The target was an SRPBCC family protein from Favolaschia claudopus.

Target sequence: MSSIRETNYVHDIKALAQYPDAECELEIFLTVHAGHWGIAWPVWAPGVARSPRNQAGYKYIDILPDTNNNFAFRLSIRLNGANTVRRWNKFPVGTLGLLDRNLLIEIAKSDDTVAIDTSGTEAGDCRRCVANTLIMMTKKRIARGRLSEQAVRAAIGTANSLL

Starting minibinder sequence: GPTKKQLEEMVKFLGELLAKFRENPALRTGEDVQKAIKEVRSVLIENNAAEADIRKVDELYELAKSGKPADLDDALFDLSILRLKFWFEARRA

Backbone model:
């Protein structure tokens, strides 16, 4: 039943508006922190040169259970002052332009990424959603040559070894 | 260690607390976040949380002391990860 697997959107609207996504191609990372997986790419404050020195932080996608045990999508800005995503394990999976990063966000929101086994016996249910997001993106024609299934699966394998 | 009911109580408490800060960003001050973390600590003790989890909560209390927005965001984010840990444990208990 699709309503049981409804994706709940959770985000910090103010921070997202303050750090608009850059129009250029950016490297995409699978992140691992304390057994939790996510997807990240750099963000900058408006009007600054987009260099590593000027990076404000990361735009960050993860999936976690809400209070009703439904998987909720979360989109957030993790500022470098917090040093959060900056210090986490990050595994590059390719590069995506702005339109493709927006498509990746829409894939992450979709019920198609939700783990099928609702028994929740594996910690990987949320991690599987992140992995499935990346794998589904590799199947999109516009991502060919920029985000390869081989690179994504290698990153997933490395992330699993850290469990 | 905590029972299934105790884990579920901690998950519920953390979920409601995190929702409060998400819905009310003005509450994200050093004072309010530290007060919330002290409440988390009490709830974890009452529910037989492992000593390592109590130490993690104490680390987040100290992190929030600075009052810097980035540190407050980090403390709240790691509470969400702690909630996820208890959520998985409850499903296995």
């Amino acid at each position: 039943m699709s309503s049981i697997r409804e994706t709940n959107y959770v985000h910090d609207i103010k921070a997202l508006a303050q750090y608009p996504d850059a129009e250029c191609e950016l490297e995409i990372f699978l992140t691992v922190h304390a057994g939790h997986w996510g997807i990240a790419w750099p963000v900058w404050a408006p009007g600054v040169a987009r260099s590593p020195r000027n990076q404000a932080g990361y735009k960050y996608i993860d999936i976690l259970p809400d209070t009703n045990n439904n998987f909720a999508f979360r989109l957030s800005i993790r500022l470098n002052g917090a040093n959060t995503v900056r210090r986490w394990n990050k595994f590059p999976v390719g590069t995506l332009g702005l339109l493709d990063r927006n498509l990746l966000i829409e894939i992450a929101k979709s019920d198609d990424t939700v783990a099928i086994d609702t028994s929740g016996t594996e910690a990987g249910d949320c991690r599987r959603c992140v992995a499935n997001t990346l794998i589904m993106m590799t199947k999109k024609r516009i991502a060919r040559g920029r985000l390869s299934e081989q690179a994504v699966r290698a990153a997933i394998g490395t992330a699993n070894s850290l469990l | 260690g905590p029972t299934k009911k105790q884990l579920e109580e901690m998950v519920k408490f953390l979920g409601e607390l995190l929702a409060k800060f998400r819905e009310n960003p003005a509450l994200r001050t050093g004072e309010d976040v530290q007060k919330a973390i002290k409440e988390v600590r009490s709830v974890l003790i009452e529910n037989n949380a492992a000593e390592a989890d109590i130490r993690k909560v104490d680390e987040l209390y100290e992190l929030a002391k600075s009052g810097k927005p980035a540190d407050l965001d980090d403390a709240l984010f790691d509470l969400s990860i702690l909630r996820l840990k208890f959520w998985f444990e409850a499903r296995r208990a």

All structures and binding effects described here were computed, and none was measured.

The first design changed F to S at binder position 77, in helix 4, where the ring had rested against target Y60, R74, R78 and W88. In the prediction, this variant looked like a far worse binder than the parent sequence, which was kept. No reliable binding pose emerged, probably because the small, polar serine could not fill a site lined by aromatic rings and arginine side chains.

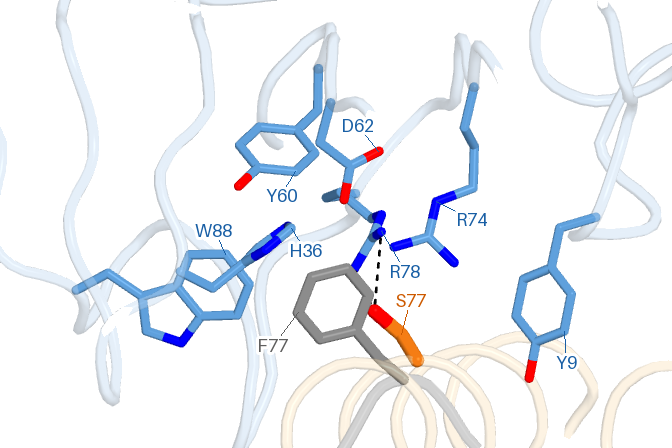
F to S at binder position 77 near target Y60, R74, R78 and W88, with the old side chain gray, the new one orange and target residues blue. Dashes in these pictures mark polar contacts in a single prediction; the text follows the consensus of the predictions, so the two can differ.

The second design combined F to Y at position 77 with R to N at position 83, also in helix 4, where the arginine had hydrogen-bonded to the backbone of target P65 and D66. The pair appeared to impair predicted binding severely and was dropped. The binder could not be placed with confidence. Asparagine may have been too short to reach that backbone, although the edits were not separated.

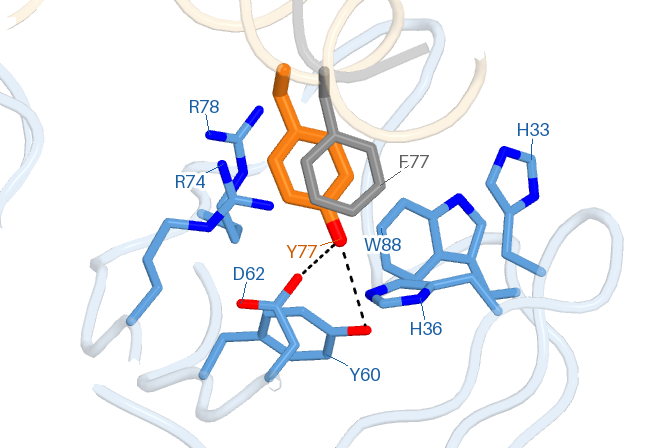
F to Y at binder position 77, with target Y60, R74, R78 and W88.

The third design changed D to S at position 74, a helix 4 residue salt-bridged to target R78, and F to T at position 77. It was predicted to bind much more loosely than the parent sequence and was discarded. No dependable pose was found. Loss of the ring at position 77 was a plausible cause, as in the first design.

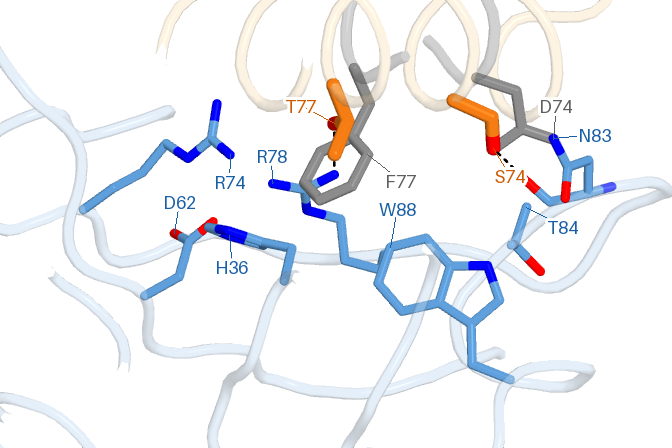
F to T at binder position 77 and D to S at position 74, with target R74, R78, N83 and W88.

The fourth design changed F to H at position 88, in helix 4, where the phenylalanine had touched target C126. Modeling suggested that the binder gained affinity, and this design became the parent sequence. In a shifted pose, binder H88 hydrogen-bonded to target H36 and the G35 backbone and lay against H36 and R127. Binder I81 moved from target H36 to W88 and binder W87 reached target C126, while hydrogen bonds to target H33 and R78 were lost. Histidine probably suited this partly polar surface by offering a ring that could also hydrogen-bond.

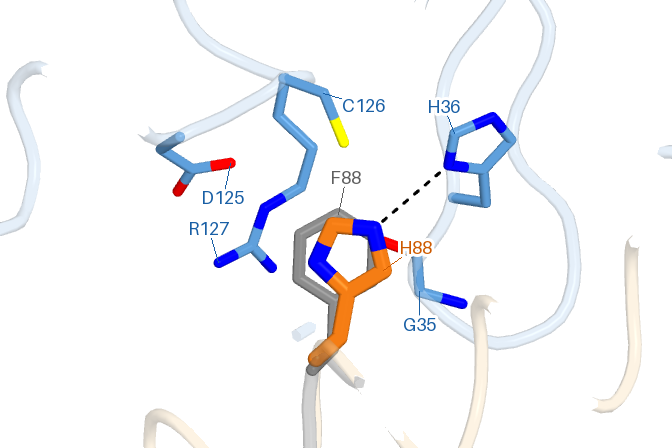
F to H at binder position 88, with target G35, H36, C126 and R127 and the old binder superposed on the new pose.

The fifth design changed F to R at position 77, in the aromatic site, and L to D at position 84, a helix 4 residue touching target H36, L64 and P65. The modeled variant looked like a much poorer binder than the parent sequence and was set aside. It had no convincing pose. Either a positive charge beside target R74 and R78 or a carboxylate against a largely nonpolar patch could have been responsible.

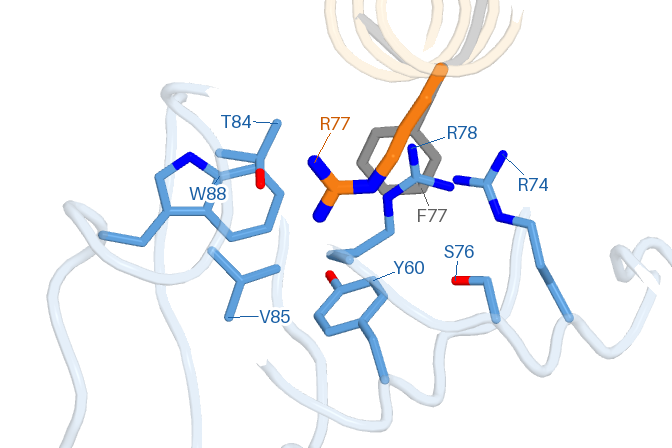
F to R at binder position 77, superposed on the earlier design's pose, with target Y60, R74, R78 and W88.

The sixth design changed L to E at position 63, a helix 3 residue without a persistent target contact, and D to S at position 74, the salt-bridge partner of target R78. The edits appeared to improve predicted binding, and both were carried forward. The pose moved, with binder E63 touching and hydrogen-bonding to target N83 and binder S74 bonding to that residue's backbone. Binder D78 and I81 regained target H33 and H36, respectively, while binder H88 lost its bond to target G35. Polar pairing with the N83 loop may have outweighed the lost salt bridge, but neither edit could be credited alone.

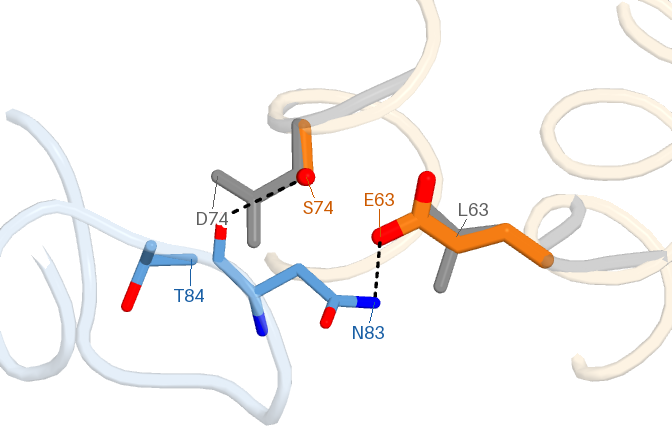
D to S at binder position 74 and L to E at position 63, with target N83 and T84 and the old binder superposed on the new pose.

The seventh design changed F to Y at position 77, whose site now included target H33, and R to Y at position 83, which had bonded to the backbone of target P65 and D66. Its predicted binding was about indistinguishable from that of the parent sequence, which was retained. Binder Y77 kept the ring contacts and added a hydrogen bond to target Y60, while binder Y83 kept the backbone bonds and leaned on target P65. This tolerance suggested that asparagine at position 83 had been the liability in the second design, although the backgrounds differed.

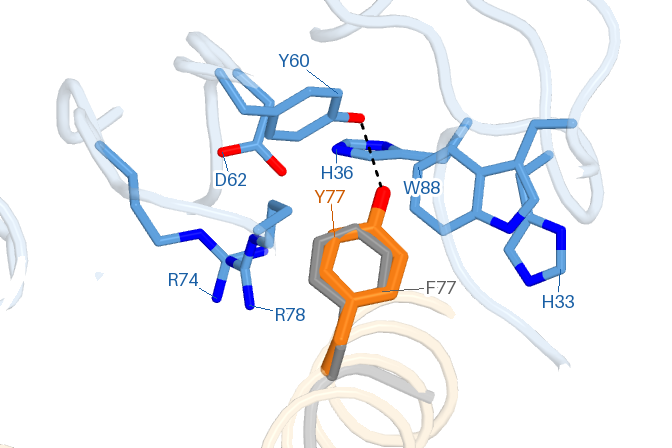
F to Y at binder position 77, with target H33, Y60, R74, R78 and W88.

The eighth design made two edits in helix 4: F to L at position 86, which had no lasting target contact, and W to L at position 87, which had touched target P65 and hydrogen-bonded to N69. Modeling indicated a gain in affinity, and both edits entered the parent sequence. Binder L86 still made no regular contact, whereas L87 sat against target P65, N69 and E122. Binder R83 gained a hydrogen bond to target N69, and binder R91 gained one to its backbone, although some packing against target H36 and A123 was lost. A smaller residue at position 87 may have let the arginines approach, but a contribution from position 86 was not excluded.

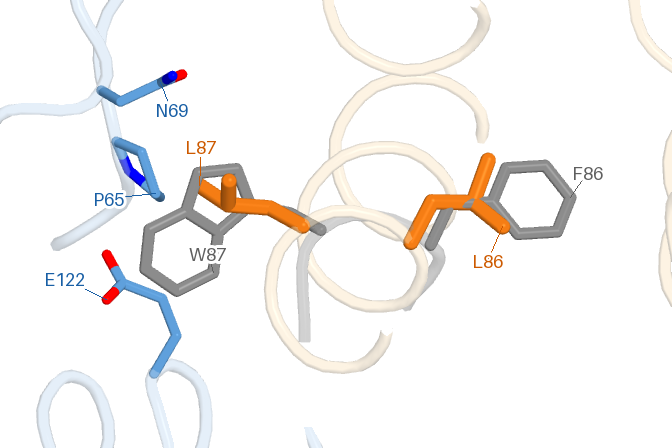
W to L at binder position 87 and F to L at position 86, with target P65, N69 and E122.

The ninth design changed D to N at position 78, a helix 4 residue hydrogen-bonded to target H33, and L to Y at position 87, beside target P65, N69 and E122. The variant looked like a far worse binder in the model and was not kept. In an altered pose, binder N78 bonded to the target N83 backbone instead, binder Y87 retained only target P65, and binder E63 lost target N83. Either the lost charge or the added bulk may have displaced the helix.

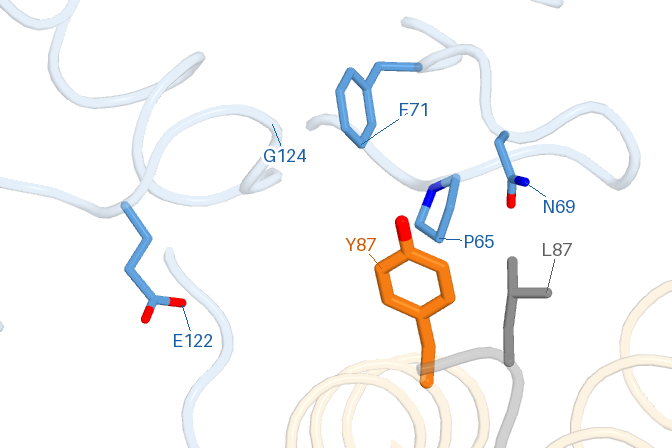
L to Y at binder position 87, with target P65, N69, F71 and E122.

The tenth design changed R to G at position 22, a helix 1 residue touching target Y9, and R to W at position 83, which had bonded to target N69 and the P65 and D66 backbone. The edits appeared to weaken predicted binding greatly and were dropped. The binder shifted, its G22 made no stable contact, and its W83 met target P65 without the former hydrogen bonds. Losing those bonds was a likely cost, and glycine may also have destabilized helix 1.

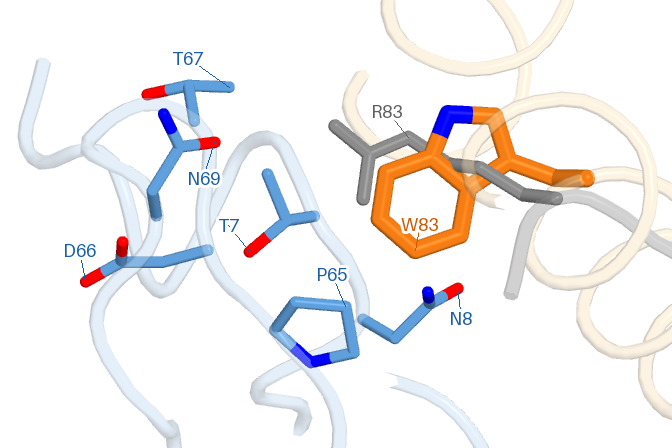
R to W at binder position 83, with target P65, D66, T67 and N69.

The eleventh design changed I to Q at position 81 and R to S at position 91, both in helix 4. The isoleucine had contacted target H36, and the arginine had bonded to the target N69 backbone and formed a salt bridge with E122. Binding was expected to be far looser than for the parent sequence, which remained in place. With no trustworthy pose, the loss of nonpolar packing could not be distinguished from the loss of the charge pair.

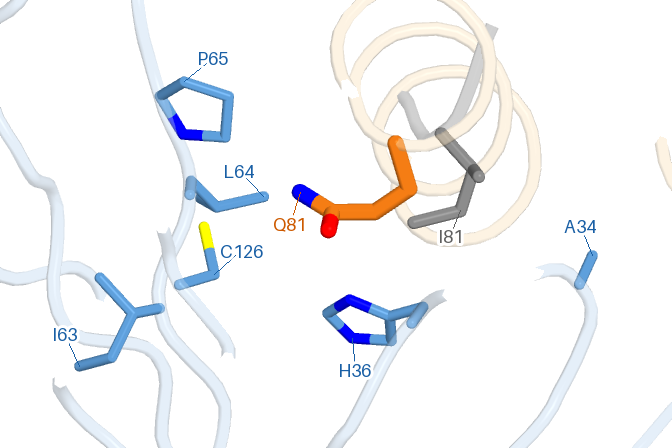
I to Q at binder position 81, with target A34, H36, L64 and P65.

The twelfth design changed A to L at position 70, a helix 4 residue against target L79, and L to V at position 87, against target P65, N69 and E122. Modeling suggested a large loss of affinity, and neither edit was kept. Binder L70 still met target L79, but the pose shifted and binder V87 lay against target D66 and T67. Binder R83 and R91 lost their bonds to target N69. The shorter, β-branched valine may have fitted poorly, or the larger residue at position 70 may have tilted the helix.

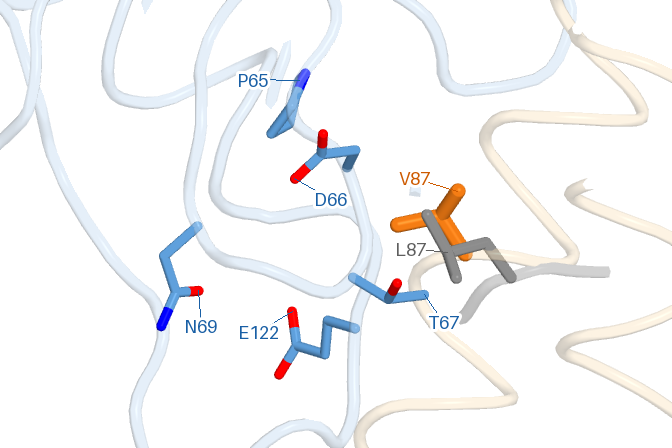
L to V at binder position 87, with target P65, D66, T67, N69 and E122.

The thirteenth design changed E to Y at position 63, where glutamate had touched and hydrogen-bonded to target N83. The modeled variant looked like neither a better nor a worse binder than the parent sequence and was not adopted. Binder Y63 rested on target N83 without the hydrogen bond, and binder S74 added packing there, while binder A70 lost target L79 and binder R91 its bond to the target N69 backbone. The new packing may have offset these losses.

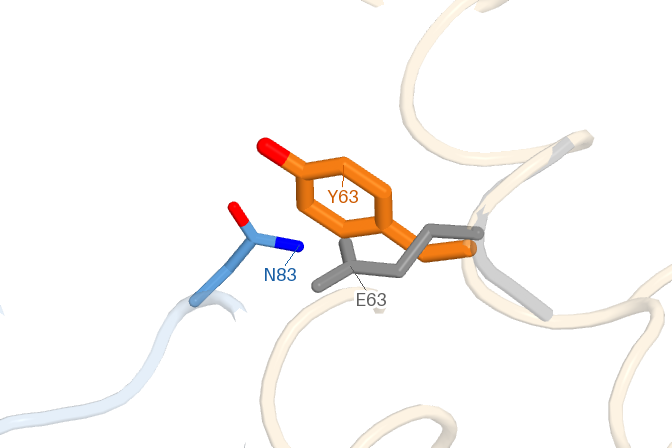
E to Y at binder position 63, with target N83.

The fourteenth design changed F to W at position 77, then surrounded by target H33, H36, Y60, R74, R78 and W88, and I to V at position 81, next to target H36. The pair appeared to impair computed binding sharply and was discarded. No credible complex was obtained. The indole may have been too large for the site, or valine too short to cover target H36.

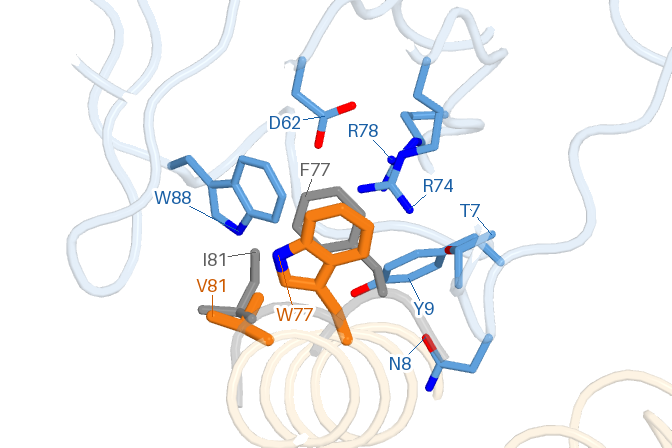
F to W at binder position 77 and I to V at position 81, with target Y9, R74, R78 and W88.

The fifteenth design changed E to P at position 63, the partner of target N83, and F to R at position 77, in the aromatic site. It was predicted to bind far more loosely than the parent sequence, which was kept. The binder's placement was uncertain. Arginine was probably repelled by target R74 and R78, and proline could also have disrupted helix 3.

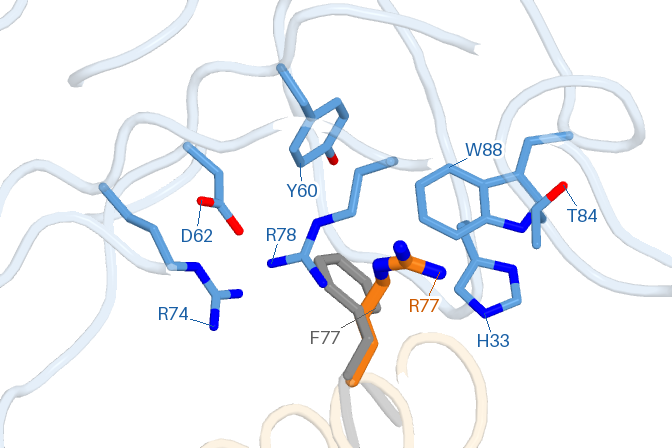
F to R at binder position 77, superposed on the earlier design's pose, with target Y60, D62, R74 and R78.

The sixteenth design changed E to V at position 63, hydrogen-bonded to target N83, and H to F at position 88, which by then touched target T121. Modeling suggested that the binder lost much of its affinity, and the edits were rejected. Binder V63 only grazed target N83, while binder F88 spread over target P65, T121, E122 and A123. Binder R91 gained a bond to the target G120 backbone, and binder L84 lost target C126. The contacts did not readily explain so large a loss, although its direction agreed with the earlier preference for histidine at position 88.

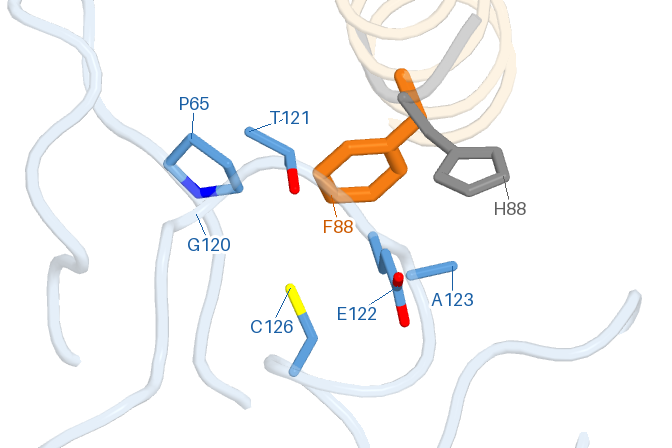
H to F at binder position 88, with target P65, T121, E122 and A123.

The eighth design was the best overall, with a confidently modeled interface and far better predicted binding than the start. It carried L to E at position 63, D to S at position 74, F to L at position 86, W to L at position 87 and F to H at position 88.

Final sequence: GPTKKQLEEMVKFLGELLAKFRENPALRTGEDVQKAIKEVRSVLIENNAAEADIRKVDELYEEAKSGKPADLDSALFDLSILRLKLLHEARRA

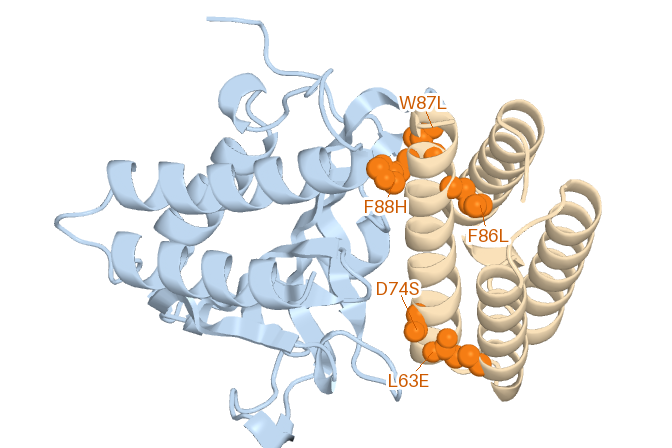
The final complex, with the target pale blue, the binder pale orange and side chains differing from the start as orange spheres.

The predictions favored an interface carried by binder helix 4, with phenylalanine or tyrosine at position 77 among target Y60, R74, R78 and W88. They favored a long hydrogen-bond donor, arginine or tyrosine, at position 83 for the backbone of target P65 and D66, leucine at position 87 beside target P65, N69 and E122, and histidine over phenylalanine at position 88. Target N83 was best served by serine at binder position 74 together with glutamate or tyrosine at position 63. The best design also kept nonpolar I81 and L84 against target H36 and P65, respectively, hydrogen bonds from D78 and S80 to target H33 and R74, and salt bridges from D73 and R91 to target R78 and E122, although none of these was tested alone.

The clearest feature to avoid was a small polar residue at binder position 77. On the weaker evidence of paired edits, the predictions also disfavored arginine or tryptophan there, asparagine or tryptophan at position 83, valine or tyrosine at position 87, proline or valine at position 63, and polar replacements at positions 81 and 84.